Editing a nanobody against a Parapedobacter response regulator

The target was a response regulator receiver domain-containing protein from Parapedobacter.

Target sequence: MNILIIEDEQLAVYMVSQQLRRLKPNAQIIGIKDSVASSVEWLTEHAAAPDLIIMDIGLADGQSFDIFDQTSVKCPVIFLTSHEEYALKAFALKNSLGYLLKPVKKEELEAALAKFDHMMEFFKYRQDVIV

Starting nanobody, numbered sequentially along the chain: QVQLVESGGGLVQAGGSLRLSCAASGSTFSIPWMGWYRQAPGKQRELVAVIFSSGITIYADSVEGRSTISSDNAKNTVYLQLSSLKPEDTAVYYCNAIVTYPEDPDFVYDYWGQGTQVTVSS

Here is the predicted structure of the unmutated complex.
């Protein structure tokens, strides 16, 4: 499982990555982006590379919601934020698996990853039947 | 390719000290953070200390006040000084780094060393 992290605080990237390693030991962090602009550039070139995106809402150059207006996001997204007021906007996105307040609790991240696993098993079953 | 090589492990008496080293070698790269983890028999791997390229450090509660993490960026080497060692510090100590390459700046790579044994006798 390939994970892109979009977060502008190095400590926050580290903390999430450690929780991911414990909860998903076979997952690989393949990219770390710290801005809307760099994320758009990355996803424009590598749209199919990540299986999951972990995305902070507040970035140095704007809100990560702006990424969805500028490029294709083809995989599920877990949002992180220090601010609860963005919950409705986050849940309006078709790709959203969850919306977690920072500091991220292990149990909340685990629950969001369980939704990802359930969805992936569902798609695997459908592909096996259709083939 | 980056290789992480740990050294400085061994047998030490309780109350003693050790300095662990982790050298990152290979092609040109950058390291946003680098750190030490440990795993005792039958236990989960746990954080010991991490140092960021900014110079910020994080320590696990179990070693805070007894450990110092430092870096020599010229050598791409991280050091962990452990003092007042206890038998419960006995573990395999692993180096870990997140690496970026200038020729492939879009992707990051997660590397682990092979581990170095630390044994603290009572």
């Amino acid at each position: 499982m390939n994970i892109l992290i979009i977060e502008d605080e190095q400590l926050a990237v580290y903390m999430v990555s450690q929780q991911l390693r414990r909860l998903k030991p076979n997952a690989q962090i393949i990219g770390i982006k710290d801005s809307v602009a760099s994320s758009v550039e990355w996803l424009t070139e590598h749209a199919a590379a990540p299986d999951l995106i972990i995305m902070d809402i507040g970035l140095a150059d704007g809100q990560s919601f702006d990424i969805f207006d500028q490029t294709s996001v083809k995989c599920p997204v877990i949002f992180l934020t220090s601010h609860e007021e963005y919950a409705l906007k986050a849940f309006a996105l078709k790709n959203s698996l969850g919306y977690l307040l920072k500091p991220v609790k292990k149990e909340e991240l685990e629950a969001a990853l369980a939704k990802f696993d359930h969805m992936m098993e569902f798609f695997k079953y459908r592909q096996d039947v259709i083939v | 390719q980056v290789q992480l090589v740990e050294s400085g492990g061994g047998l030490v008496q309780a109350g003693g000290s050790l300095r662990l080293s982790c050298a990152a070698s290979g092609s040109t790269f950058s390291i946003p953070w680098m750190g030490w983890y440990r795993q005792a028999p039958g236990k989960q791997r746990e954080l010991v200390a991490v140092i960021f390229s900014s110079g910020i450090t994080i320590y696990a509660d179990s070693v805070e006040g007894r450990s110092t993490i430092s870096s020599d960026n010229a050598k791409n080497t991280v050091y962990l000084q452990l003092s007042s060692l206890k038998p419960e510090d006995t573990a395999v100590y692993y180096c870990n780094a997140i690496v970026t390459y200038p020729e492939d700046p879009d992707f990051v790579y997660d590397y682990w060393g092979q581990g170095t044994q630390v044994t603290v006798s009572s």

Every structure and effect reported here came from prediction rather than measurement.

Step 1 changed the binder's phenylalanine 107 to valine in CDR3, and computed binding went down sharply. Phe107 had rested against the target's Ile30, Trp42 and His46, whereas the valine variant could not be placed reliably on the target. A short, branched side chain probably could not cover the surface that the ring had. The starting design remained the template, the design on which the next edit was made.

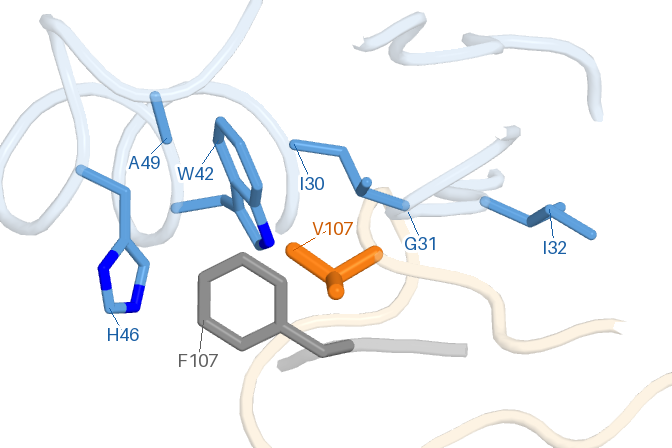
Phenylalanine 107 (gray) to valine (orange), overlaid on the earlier pose, with target Ile30, Trp42, His46 and their neighbours in blue. Dashes in these pictures mark polar contacts in a single prediction; the text counts only contacts that most of the models share.

Step 2, aspartate 110 to glycine in CDR3, was predicted to be very harmful. Asp110 had formed a salt bridge with the target's Arg21, and without it no dependable complex emerged. Glycine removed the negative charge and may also have loosened the loop.

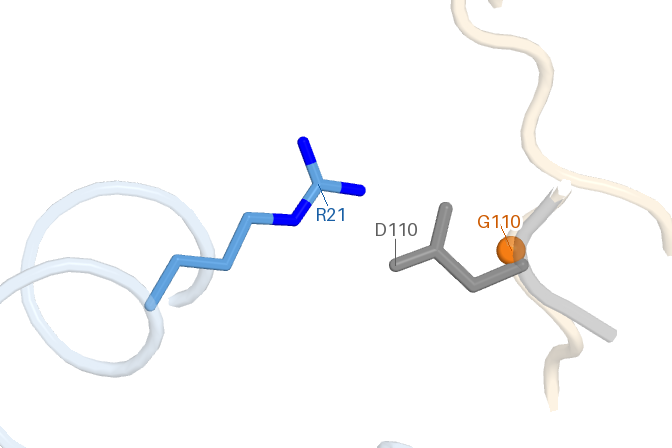
Aspartate 110 to glycine, overlaid on the earlier pose, with target Arg21.

Step 3 took framework asparagine 96's neighbourhood, at the base of CDR3, and changed asparagine 96 to serine, which was expected to hurt badly. The asparagine had made a hydrogen bond to the target's Arg21, while the variant's position on the target was uncertain. Serine is also polar, but it may have been too short to reach the arginine.

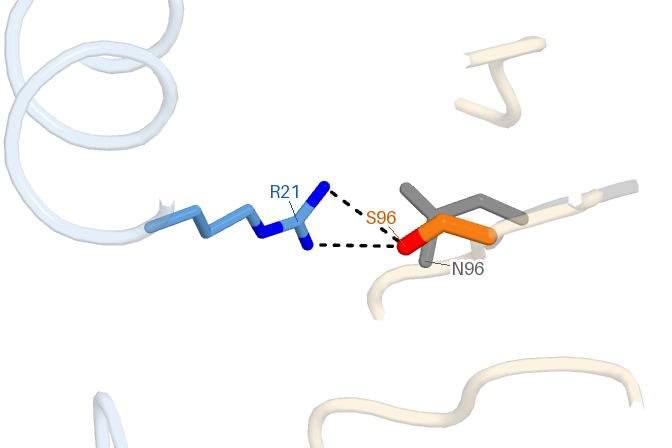
Asparagine 96 to serine, with target Arg21.

Step 4 changed tyrosine 101 to leucine in CDR3, and computed binding went up sharply. Neither residue had a consistent contact with the target, although the binder's Ser54, over in CDR2, gained a hydrogen bond to the target's Gln10. Contacts at the edited position did not explain the result, and an indirect effect on loop shape or seating was only a possibility. The Leu101 variant became the template.

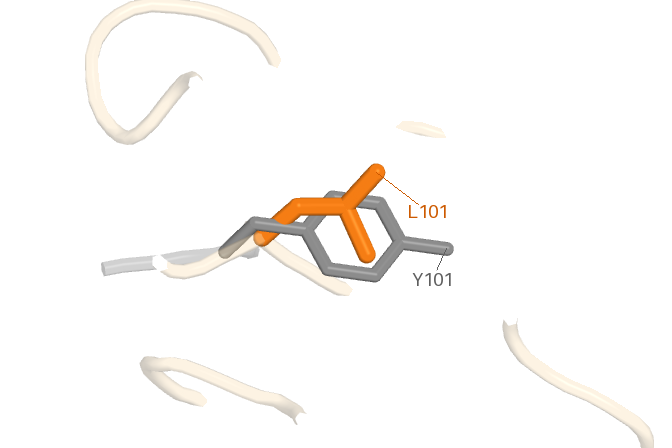
Tyrosine 101 to leucine, with no target residue near enough to be drawn.

Step 5, tryptophan 33 to lysine in CDR1, was predicted to impair binding severely. Trp33 had lain against the target's Val13, Tyr14 and Ile32, and the lysine variant had no trustworthy binding mode. That largely hydrophobic patch presumably suited a broad ring much better than a flexible, charged chain.

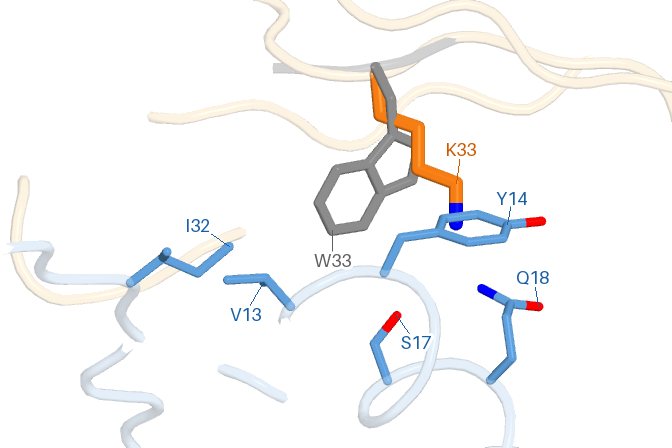
Tryptophan 33 to lysine, overlaid on the earlier pose, with target Val13, Tyr14, Ser17, Gln18 and Ile32.

In step 6, changing phenylalanine 52 to tryptophan in CDR2 gave what was expected to be a much weaker binder. Phe52 had fitted against Gln10, Leu11 and Tyr14 on a target helix. The variant could not be positioned with confidence, which suggested that the larger ring did not fit there, even though it was still aromatic.

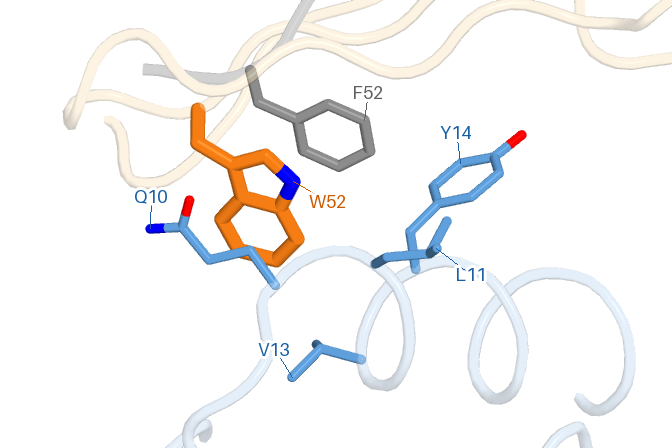
Phenylalanine 52 to tryptophan, with target Gln10, Leu11, Val13 and Tyr14.

Step 7 changed asparagine 96 to tyrosine, and computed binding fell steeply. In this template Asn96 only grazed the target's Arg21, and with tyrosine the arrangement of the complex became uncertain. Since there was little direct contact to lose, crowding at the base of CDR3 was a plausible cause.

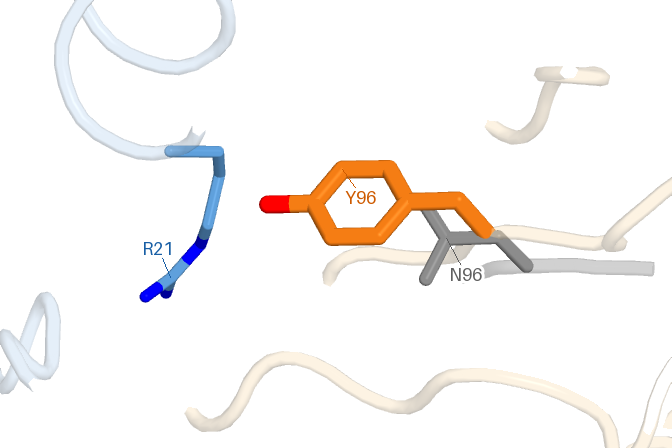
Asparagine 96 to tyrosine, with target Arg21.

Step 8, valine 50 to tryptophan in CDR2, was expected to hurt a great deal. Val50 had sat against the target's Tyr14, and the variant yielded no reliable complex. The binder's Trp33 and Phe52 also met that tyrosine, so there was probably little room for another large ring.

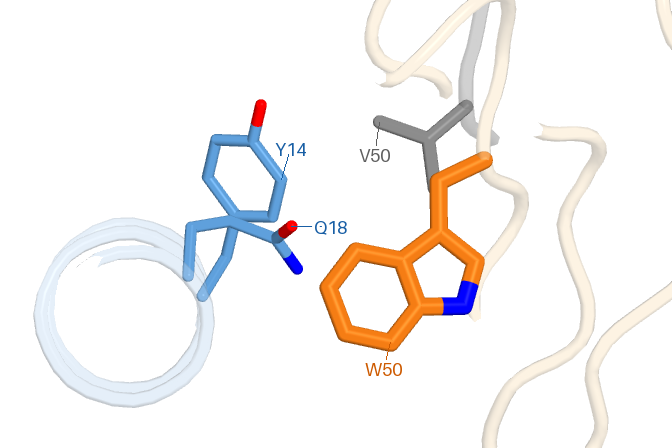
Valine 50 to tryptophan, with target Tyr14 and Gln18.

Step 9 changed phenylalanine 107 to threonine and was predicted to be highly harmful. The template's ring contacted the target's Ile30, Trp42, His46 and Ala49, but the threonine variant had no clear placement. Threonine resembles valine in shape while being more polar, so both results pointed to a need for a large, flat side chain here.

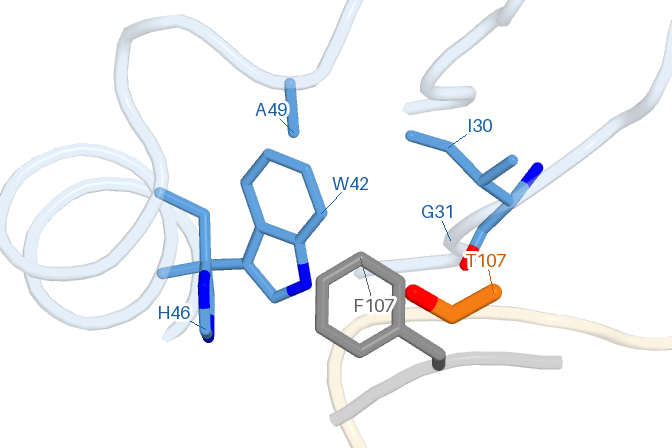
Phenylalanine 107 to threonine, overlaid on the earlier pose, with target Ile30, Gly31, Trp42, His46 and Ala49.

Step 10, asparagine 96 to glutamate, was predicted to improve binding. A marginal contact with the target's Arg21 became a salt bridge, although the binder's framework Trp112 lost its contact with that arginine. Glutamate probably offered a combination of reach and negative charge that asparagine, serine and tyrosine lacked. The template now carried Glu96 along with Leu101.

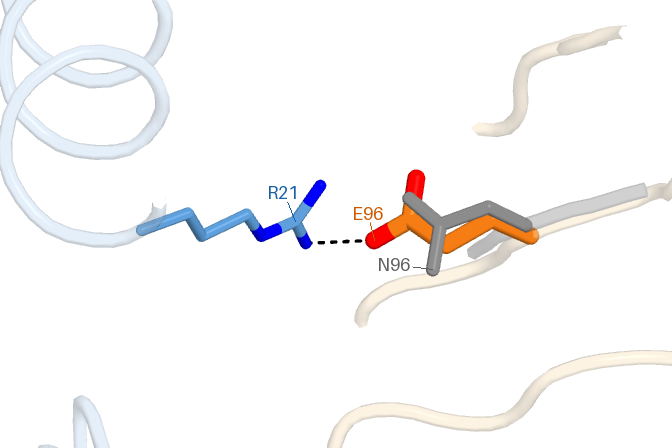
Asparagine 96 to glutamate, with target Arg21.

Step 11 changed glutamate 96 to histidine, and computed binding went down. The salt bridge gave way to a glancing contact with the target's Arg21, and the binder's Trp33 no longer met the target's Ser17. Histidine is mostly uncharged at neutral pH, so this supported the inference that the negative charge mattered. Glu96 stayed.

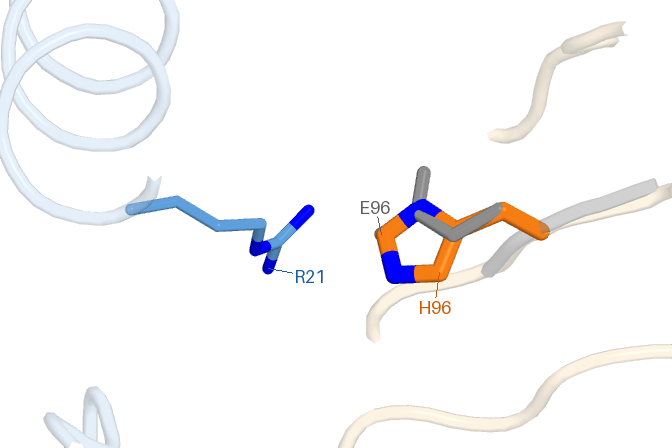
Glutamate 96 to histidine, with target Arg21.

Step 12 repeated valine 50 to tryptophan, now on the template containing Glu96, and it was predicted to impair binding greatly. This time the complex could be interpreted: Trp50 touched the target's Tyr14 as valine had, while the binder's Trp33 lost contact with the target's Ser17. The extra bulk found no new partner and may have disturbed the surrounding fit.

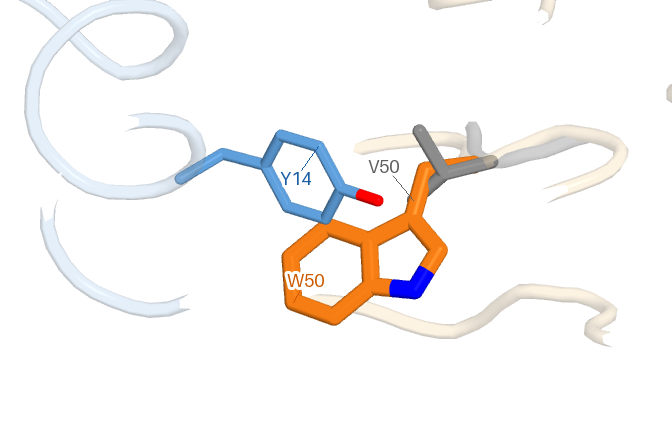
Valine 50 to tryptophan, with target Tyr14.

Step 13 combined valine 50 to tryptophan with valine 108 to isoleucine in CDR3, and the result was expected to be a far weaker binder. In the template, Val50 met the target's Tyr14, while Val108 ran along the target's Ile29, Ile30, Gly31 and Ile32 and made a backbone-to-backbone hydrogen bond with Ile30. No credible complex was obtained for the variant. Because Trp50 alone had already done so poorly, the effect of Ile108 could not be judged. Neither edit was kept.

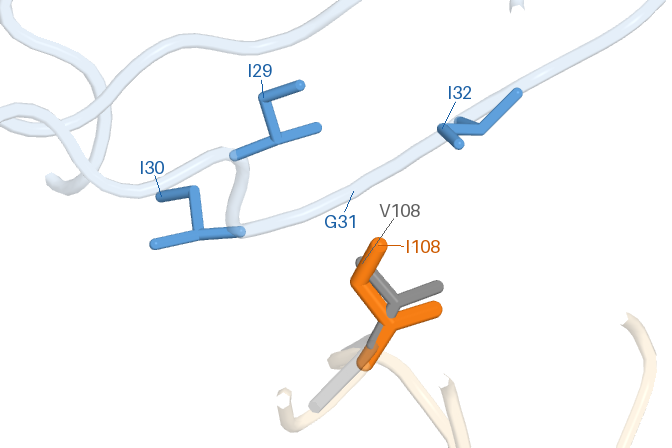
Valine 108 to isoleucine, with target Ile29, Ile30, Gly31 and Ile32.

Step 14, phenylalanine 107 to tyrosine, was expected to hurt. The ring still lay against the target's Ile30, Trp42 and His46, and the new residue gained a hydrogen bond to His46 but lost the contact with Ala49. That bond may not have repaid the cost of accommodating a polar hydroxyl among mostly hydrophobic neighbours. The template retained Phe107.

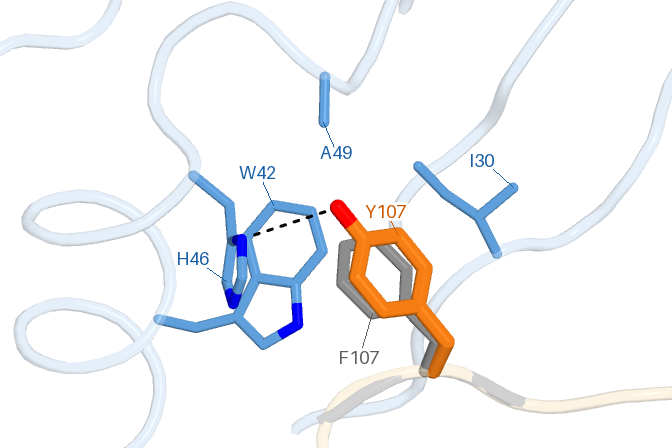
Phenylalanine 107 to tyrosine, with target Ile30, Trp42, His46 and Ala49.

Step 15 changed serine 53 to asparagine in CDR2 and was predicted to be harmless, leaving computed binding about the same. Both residues formed a hydrogen bond with the target's Gln10, so either small polar side chain appeared able to do the job. The template kept its serine.

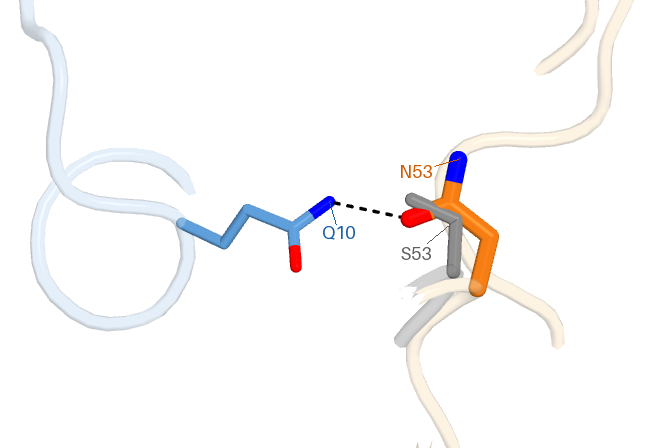
Serine 53 to asparagine, with target Gln10.

Step 16 paired isoleucine 98 to methionine with proline 102 to alanine, both in CDR3, and computed binding went up. Ile98 had brushed the target's Arg21 and Ile32, and Met98 brushed only Ile32. Position 102 had no lasting target contact before or after. These contacts did not account for the gain, and neither edit could be credited alone. Both were carried forward.

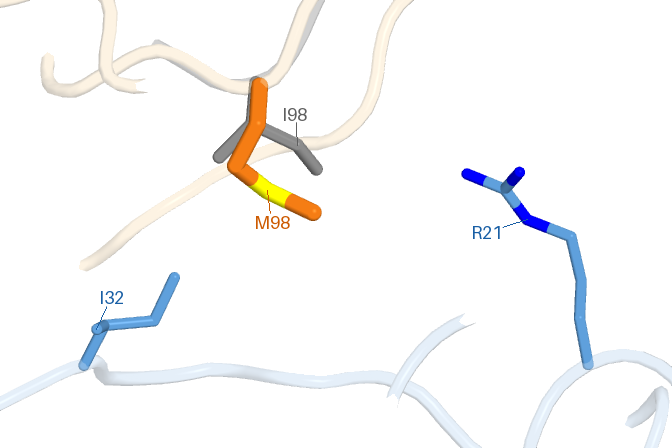
Isoleucine 98 to methionine, with target Arg21 and Ile32.

The best design overall carried Glu96, Met98, Leu101 and Ala102, and it was expected to be a much stronger binder than the starting nanobody, with a confidently predicted interface.

Final sequence: QVQLVESGGGLVQAGGSLRLSCAASGSTFSIPWMGWYRQAPGKQRELVAVIFSSGITIYADSVEGRSTISSDNAKNTVYLQLSSLKPEDTAVYYCEAMVTLAEDPDFVYDYWGQGTQVTVSS

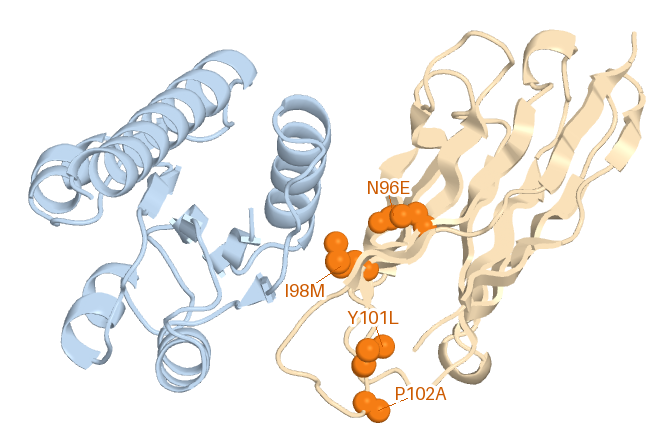
The whole final complex, with the target in pale blue, the binder in pale orange and the side chains that differ from the start as orange spheres.

Taken together, the predictions favored a binder that covered the target's hydrophobic surfaces with closely fitted side chains. Around the target's Tyr14, that meant the broad ring of Trp33, a compact Val50 and phenylalanine at 52. Against the target's Ile30, Trp42 and His46, it meant the plain aromatic ring of Phe107, flanked in the final model by Asp106, hydrogen bonded to Trp42 and His46, and by Val108, paired with the backbone of Ile30.

The predictions also favored acidic residues at binder positions 96 and 110, each forming a salt bridge with the target's Arg21. Small polar residues at 53 and 54 engaged the target's Gln10, and the unedited framework Tyr37 made hydrogen bonds to the target's Tyr14, Gln18 and Arg21. Leu101, and Met98 together with Ala102, were preferred despite little direct contact. The changes to avoid, by these predictions, were tryptophan at 50 or 52, lysine at 33, a smaller or more polar side chain at 107, and the loss of either negative charge beside Arg21.